User: My target is an acyltransferase from Prevotellaceae: MRLIGIKIGKNAHIGANVTITMNCVLLTHYLTPHKDGNLTYDTGKLTIGNDVFIGANSVIATPVTIGDNVVIAAGSVVTRNIPSNCLVGGVPARVLRNFVVDK

My starting nanobody, numbered sequentially like the target: QVQLQESGGGLVQAGGSLRLSCAASGRTSSLYIMGWFRQAPGKEREFVAAVNLRSGKRYYADSVKGRFTISRDNAKNTVFLQMNSLKPEDTAVYYCAGSRLPMPGLLEGKVDYWGKGTQVTVSS

A model of the two together, with the target as the first chain:
Amino acid sequence: MRLIGIKIGKNAHIGANVTITMNCVLLTHYLTPHKDGNLTYDTGKLTIGNDVFIGANSVIATPVTIGDNVVIAAGSVVTRNIPSNCLVGGVPARVLRNFVVDK
Amino acid sequence: QVQLQESGGGLVQAGGSLRLSCAASGRTSSLYIMGWFRQAPGKEREFVAAVNLRSGKRYYADSVKGRFTISRDNAKNTVFLQMNSLKPEDTAVYYCAGSRLPMPGLLEGKVDYWGKGTQVTVSS
Repeated sequence: MRLIGIKIGKNAHIGANVTITMNCVLLTHYLTPHKDGNLTYDTGKLTIGNDVFIGANSVIATPVTIGDNVVIAAGSVVTRNIPSNCLVGGVPARVLRNFVVDK
Repeated sequence: QVQLQESGGGLVQAGGSLRLSCAASGRTSSLYIMGWFRQAPGKEREFVAAVNLRSGKRYYADSVKGRFTISRDNAKNTVFLQMNSLKPEDTAVYYCAGSRLPMPGLLEGKVDYWGKGTQVTVSS
């Protein structure tokens, strides 16, 4: 069973100033097992805000919402929504630092 | 190549103010973000503040919020760190840092150019 379905389009919204570096995988699809043994291939919505940096070899492993002013450290696996104004990292990714952002 | 040169460090009484400058020279058009890190003896180097040179957006560590202000002089590729209400725990070597990558804030591992550092000492 393959869980990686990379599709950018109406199932993904990506804001301004988003940098996605090498070898990143962004999933907008997932498999749903049912009690009768069947699988369905379902679609969620991936939302990435403004001013986001996704470090190399990172995986967005399920459709999530990522806020504004976010850094995803290299080699991270994102499994949950990420709030604005933070650095996340790890497998699974966790908030490592918050930023105070000023205009 | 880019060279970063800090100035403005020194000794100051608690509650006082100090202004650091960092001048970038060389191939400065490659810089997207500049900022400051600091390192106290026996501690890890920590992020202080950064400014995106394209958008002007500014980022601060929680520990300096409301006391420090980062700014820039667009004409000369110089950034400044205004440090007010200084405390003894602000004592550290302050390093200017620059990166060619557009990112919120500045990650130590993604810094392309470091300055030599300038000592700031806050006495009680």

Expert: All structures and binding outcomes here are computed predictions, not measurements.

User: Could Y59N/P104D give the binder a tighter hold on the target?

Expert: No, the predicted hold is far looser. In the starting design, Y59 in CDR2 lies against target N69 and V101, and P104 in CDR3 against target D51, N69, V70 and V71. The mutant has no reliable placement. Losing an aromatic ring or bringing an acid near D51 could each hurt.

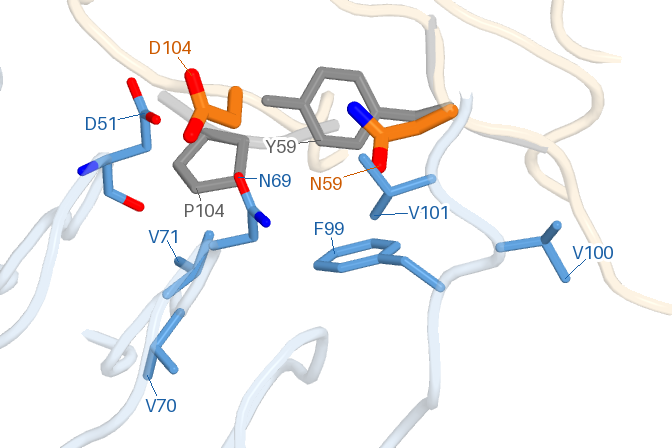
Y59N/P104D overlaid on the starting pose, with old side chains gray, new ones orange, and target residues, including D51, N69 and V101, blue. The close-ups each come from a single predicted structure, whose polar contacts are dashed; the text counts only contacts that most of the models share.

User: True or false: P104R/L107F would outperform the incumbent, still the starting design.

Expert: False, it is predicted to underperform badly. Binder L107, also in CDR3, normally meets the hydrophobic target residues V71 and L87. Both replacements are bulkier and may crowd this patch, though their contacts cannot be modelled with confidence.

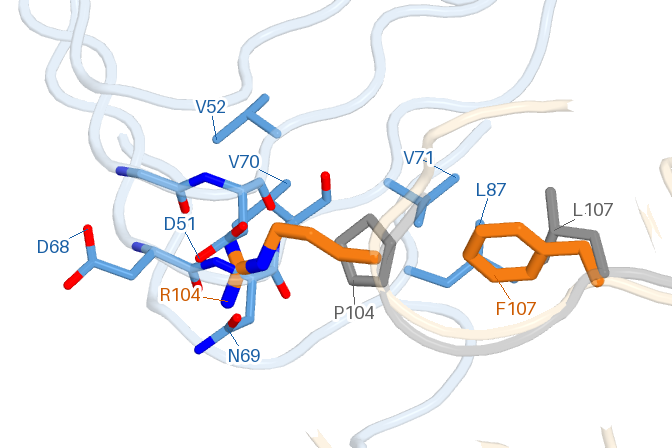
P104R/L107F overlaid on the starting pose, near target D51, V71 and L87.

User: Does G105A/L107I render the binder less effective?

Expert: Yes, it is predicted to be less effective. In the incumbent's CDR3, G105 only grazes target F99, while L107 rests on V71 and L87. The changes add a methyl and move a branch point, but the resulting pose is uncertain and neither can be singled out.

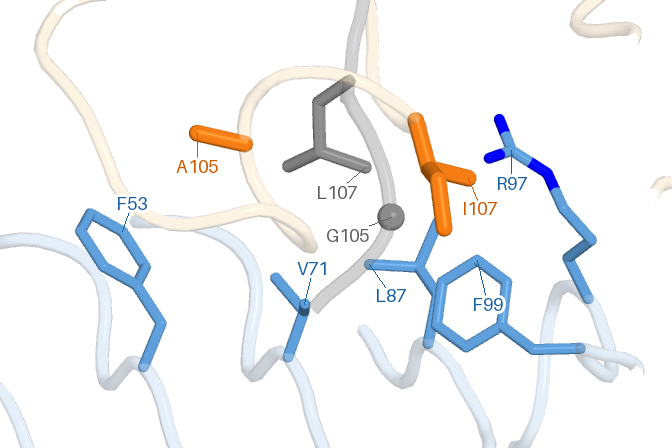
G105A/L107I overlaid on the starting pose, near target V71, L87 and F99.

User: What is the expected outcome of R58H/P102F/P104L?

Expert: Probably greatly diminished binding. In the incumbent, R58 in CDR2 hydrogen-bonds to the target backbone at D102 and K103, and P102 in CDR3 brushes target T19 and F53. No dependable pose emerges for the mutant. Removing two prolines may loosen CDR3's shape.

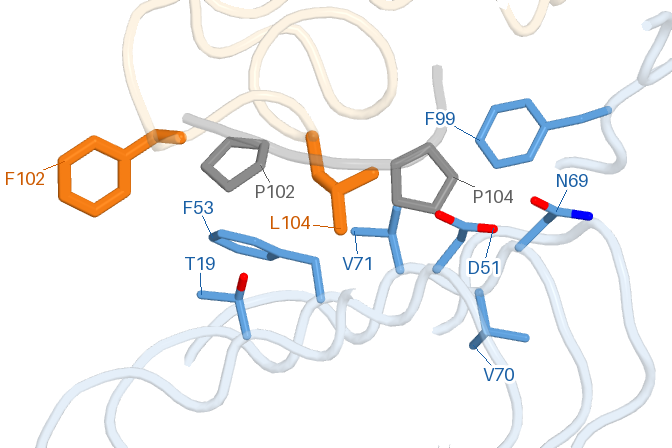
P102F and P104L overlaid on the starting pose, near target T19, F53 and V71.

User: I'm deciding whether to order R54K/K110E. Does it bind better or worse?

Expert: Better, by prediction, so it becomes the incumbent. Position 54 in CDR2 makes no lasting contact either way. In CDR3, K110 has none either, whereas E110 settles against target F53. That contact may explain the gain, although the changes come together.

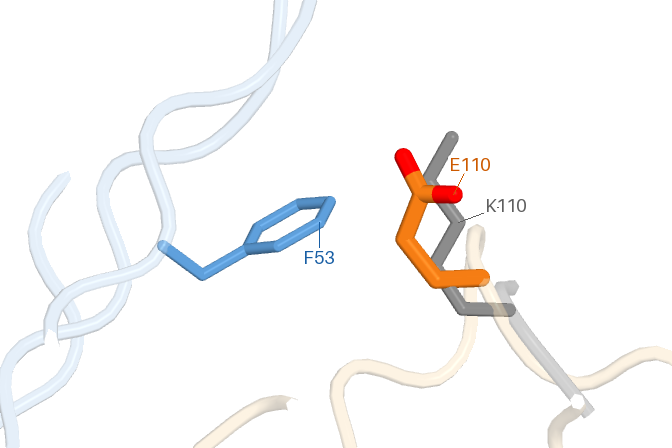
K110E beside target F53.

User: Could Y32A/S55G/D112N tighten the hold?

Expert: Yes, the modelled hold is tighter, and all three changes carry forward. They lie in CDR1, CDR2 and CDR3 respectively. None steadily touches the target before or after, so contacts don't explain the gain.

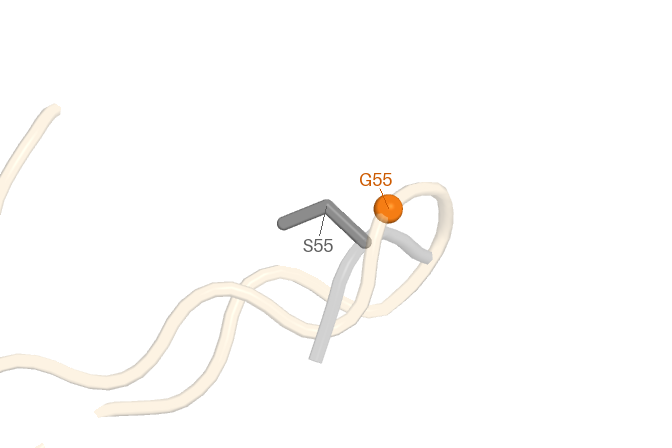
S55G, with no target residue close enough to draw.

User: True or false: P104I would outperform the incumbent.

Expert: False, it is expected to underperform. Isoleucine leaves proline's site on target D51, N69, V70 and V71 for F53, while binder M103 loses its own contact with F53. This suggests that hydrophobicity cannot replace the backbone constraint of proline's ring.

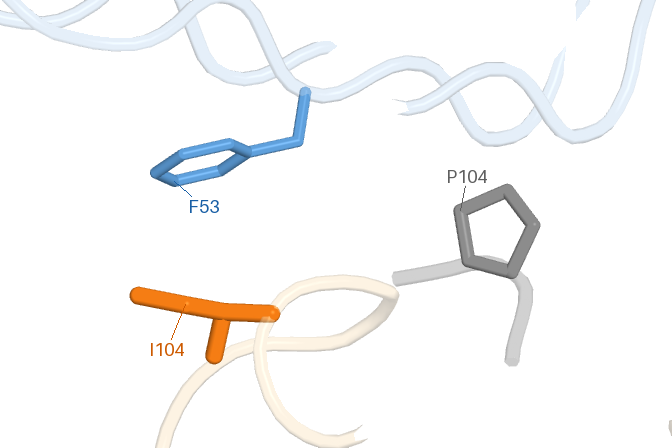
P104I near target F53, with the old binder overlaid on the new pose.

User: Does P104T/E110D make the binder less effective?

Expert: Yes, far less effective in the prediction. It replaces the proline that sits against target N69 and V71 and shortens the acid that reaches F53. Either could matter, and the mutant cannot be placed reliably enough to tell.

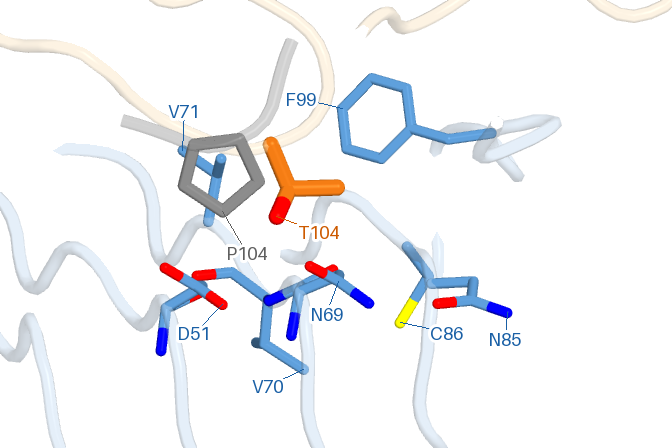
P104T overlaid on the incumbent's pose, near target D51, N69 and V71.

User: What outcome is expected from P104F?

Expert: Probably much weaker binding, with no trustworthy pose. This lone change shows how sensitive the position is. A large aromatic group presumably cannot reproduce proline's compact fit against target D51, N69, V70 and V71.

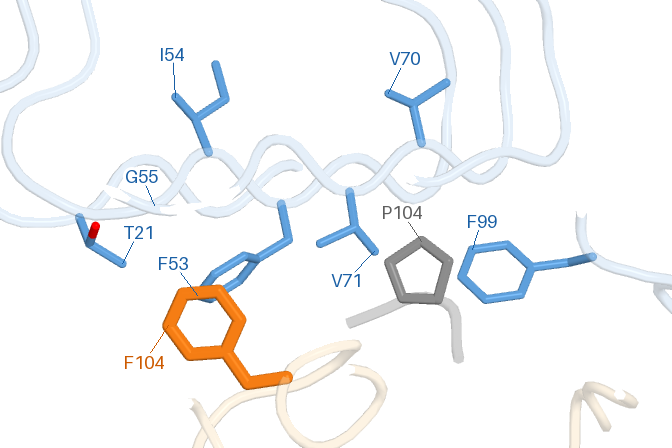
P104F overlaid on the incumbent's pose, near target F53, V71 and F99.

User: I'm considering ordering G105A. Better or worse than the incumbent?

Expert: Better; predicted binding improves, and A105 is kept. Its methyl turns a glancing touch on target F99 into real packing, although binder P104 loses contact with target V70. The earlier G105A/L107I loss may therefore stem from isoleucine, but the rest of the binder also differs.

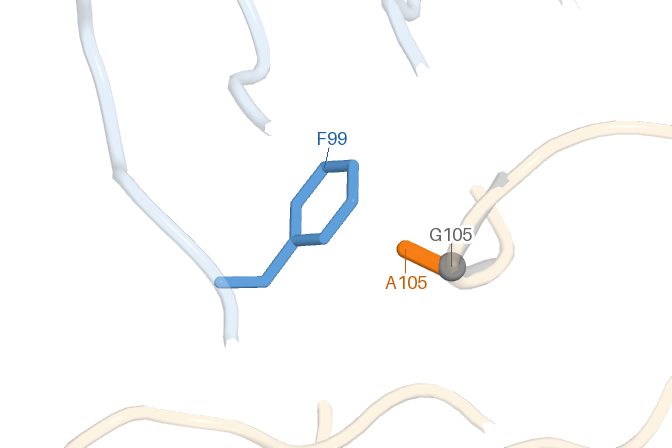
G105A beside target F99.

User: Could A105W give a tighter hold?

Expert: No, the computed hold is much looser. Tryptophan keeps alanine's contact with target F99 and also reaches L87 and R97, while binder R58 gains a hydrogen bond to the target's K103 backbone. Added contacts don't explain a loss; perhaps the bulky ring strains the loop.

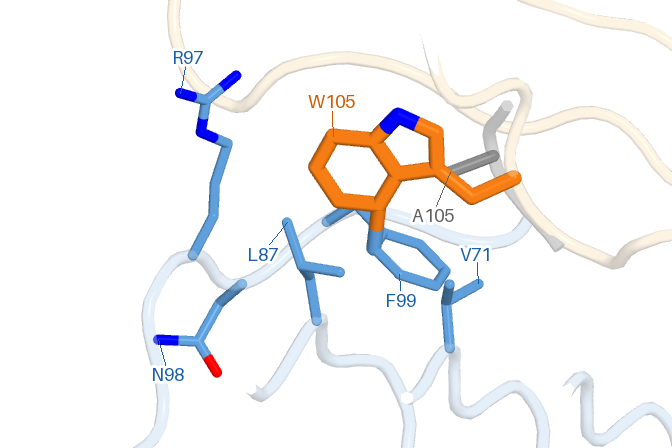
A105W among target L87, R97 and F99.

User: True or false: R58F/P104T would outperform the incumbent.

Expert: False, it is predicted to fall far short. Binder F58 keeps the backbone hydrogen bond with target D102 and touches K103, but lacks arginine's salt bridge to D102. Binder T104 moves to target F53, while M103 takes over proline's site on D51, N69 and V71. Binder K57 also loses target V101, and A105 loses F99. Both the missing charge and the shifted loop may contribute.

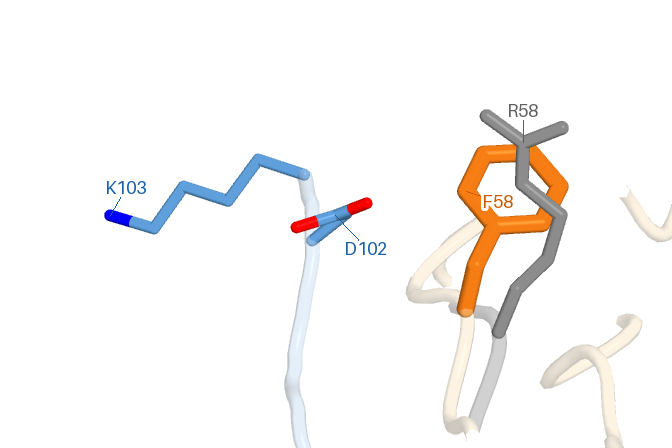
R58F beside target D102 and K103.

User: Does I33D render the binder less effective?

Expert: No, it is predicted to be more effective and becomes the incumbent. Neither isoleucine nor aspartate at this CDR1 position holds a target contact, so the interface offers no explanation.

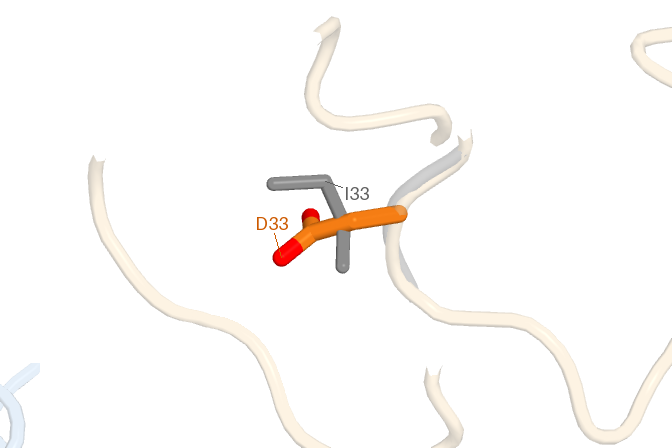
I33D, with no target residue within drawing range.

User: What is the expected outcome of E110S?

Expert: Probably diminished binding. Serine loses glutamate's contact with target F53, and binder L107 loses one it has in the incumbent with target A73. Serine is plausibly too short, though length alone cannot be enough, since the original lysine makes no steady contact either.

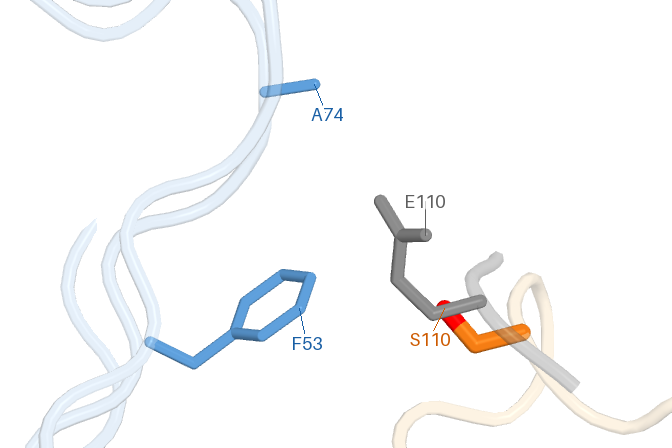
E110S near target F53 and A74.

User: If I order Y59F/A105V/L107V, should I expect better or worse binding?

Expert: Worse; predicted binding drops sharply. Binder F59 retains tyrosine's contacts with target N69, F99 and V101, and V105 touches V71 as well as F99. The shorter V107 keeps target V71 but loses A73 and L87. Lost packing could contribute, but no change is isolated.

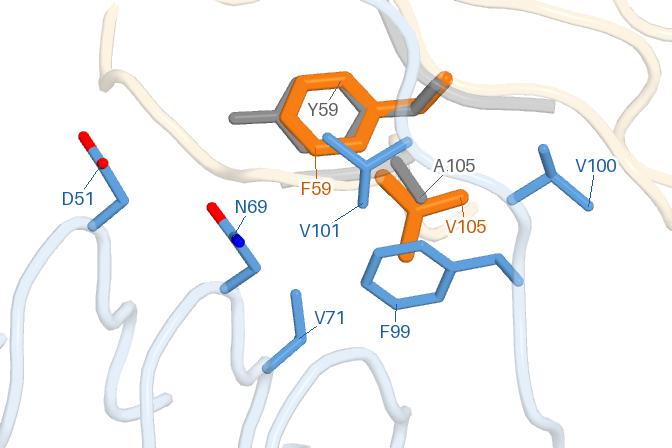
Y59F and A105V near target N69, V71, F99 and V101.

User: Could A105K strengthen the hold?

Expert: No, a far looser hold is predicted, without a convincing pose. Alanine's methyl rests against target F99, and a long, charged side chain probably suits that snug, nonpolar spot poorly.

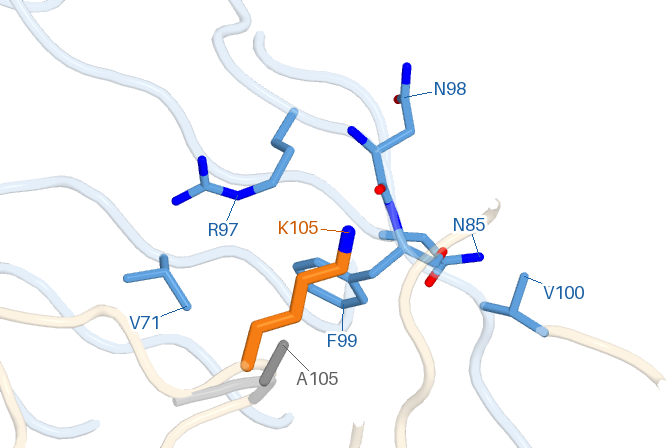
A105K overlaid on the incumbent's pose, near target V71, R97 and F99.

User: True or false: Y59F/A105V would outperform the incumbent.

Expert: False, its modelled binding is far worse, so a large loss doesn't require L107V. Binder F59 again keeps tyrosine's partners and V105 adds target V71, while L107 loses target A73. Valine's bulk would fit the other results at 105, but the missing tyrosine hydroxyl may matter too.

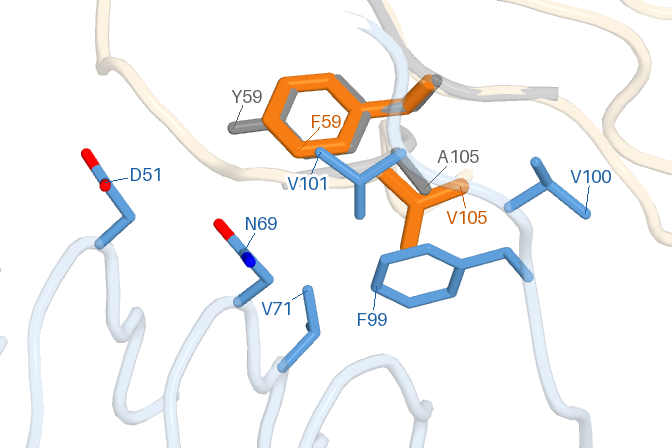
Y59F/A105V beside target N69, V71, F99 and V101.

User: Does P104M/A105L/L107I make the binder less effective?

Expert: Yes, it is predicted to be much less effective. Binder M104 shifts to target F53, and M103 leaves F53 for D51, N69 and V71, as with R58F/P104T. On the target, F99 loses its contact with binder position 105, A73 with 107, N69 with Y59, and F53 with E110. CDR3 again appears to slip without its proline, though all three changes could contribute.

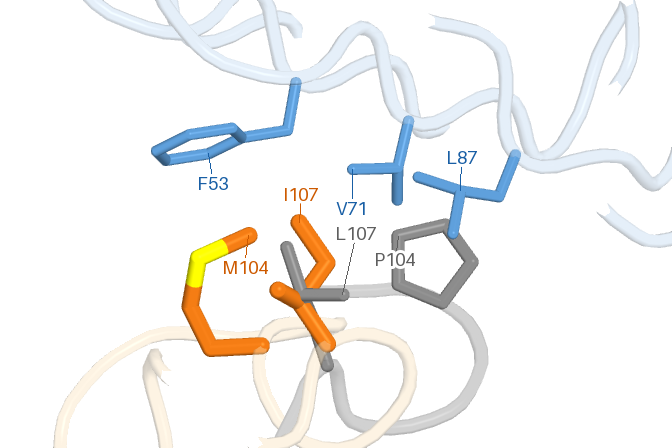
P104M and L107I near target F53, V71 and L87, with the old binder overlaid on the new pose.

User: Which design is best overall, and what does this target want?

Expert: The best carries Y32A/I33D/R54K/S55G/G105A/K110E/D112N. It has a confidently modelled interface and is predicted to bind far better than the start.

Its sequence: QVQLQESGGGLVQAGGSLRLSCAASGRTSSLADMGWFRQAPGKEREFVAAVNLKGGKRYYADSVKGRFTISRDNAKNTVFLQMNSLKPEDTAVYYCAGSRLPMPALLEGEVNYWGKGTQVTVSS

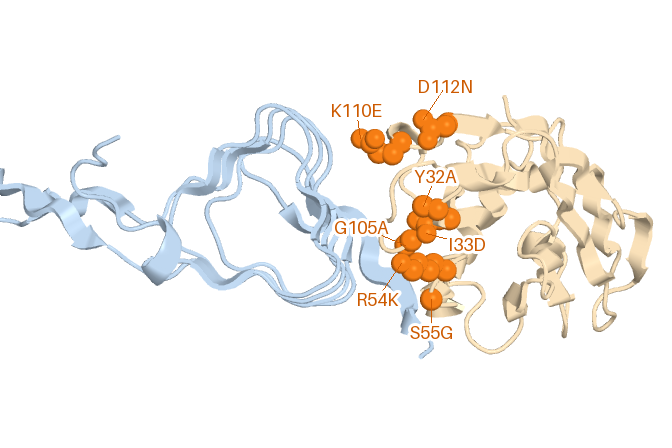
The final complex, with the target pale blue, the binder pale orange and side chains that differ from the start as orange spheres.

The predictions favor two contact regions. In CDR2 and the adjoining framework, binder K57 forms a salt bridge with target D51 and a hydrogen bond with N69. Binder R58 and Y60 pair backbone to backbone with target strand residues D102 and V100, respectively. Binder Y59 covers target N69, F99 and V101, and K65 leans on V100. Keeping R58 and Y59 looks prudent, though neither is changed alone.

In CDR3, they favor proline at 104 against target D51, N69, V71 and F99, a small alanine at 105 against F99, and probably leucine at 107 across V71, A73 and L87. Binder L101, M103 and E110 gather on target F53, with glutamate preferred to serine at 110. I33D and the combined Y32A/S55G/D112N help without steady contacts.

The predictions argue against replacing P104 or putting anything larger than alanine at 105, even when the larger residue touches more of the target.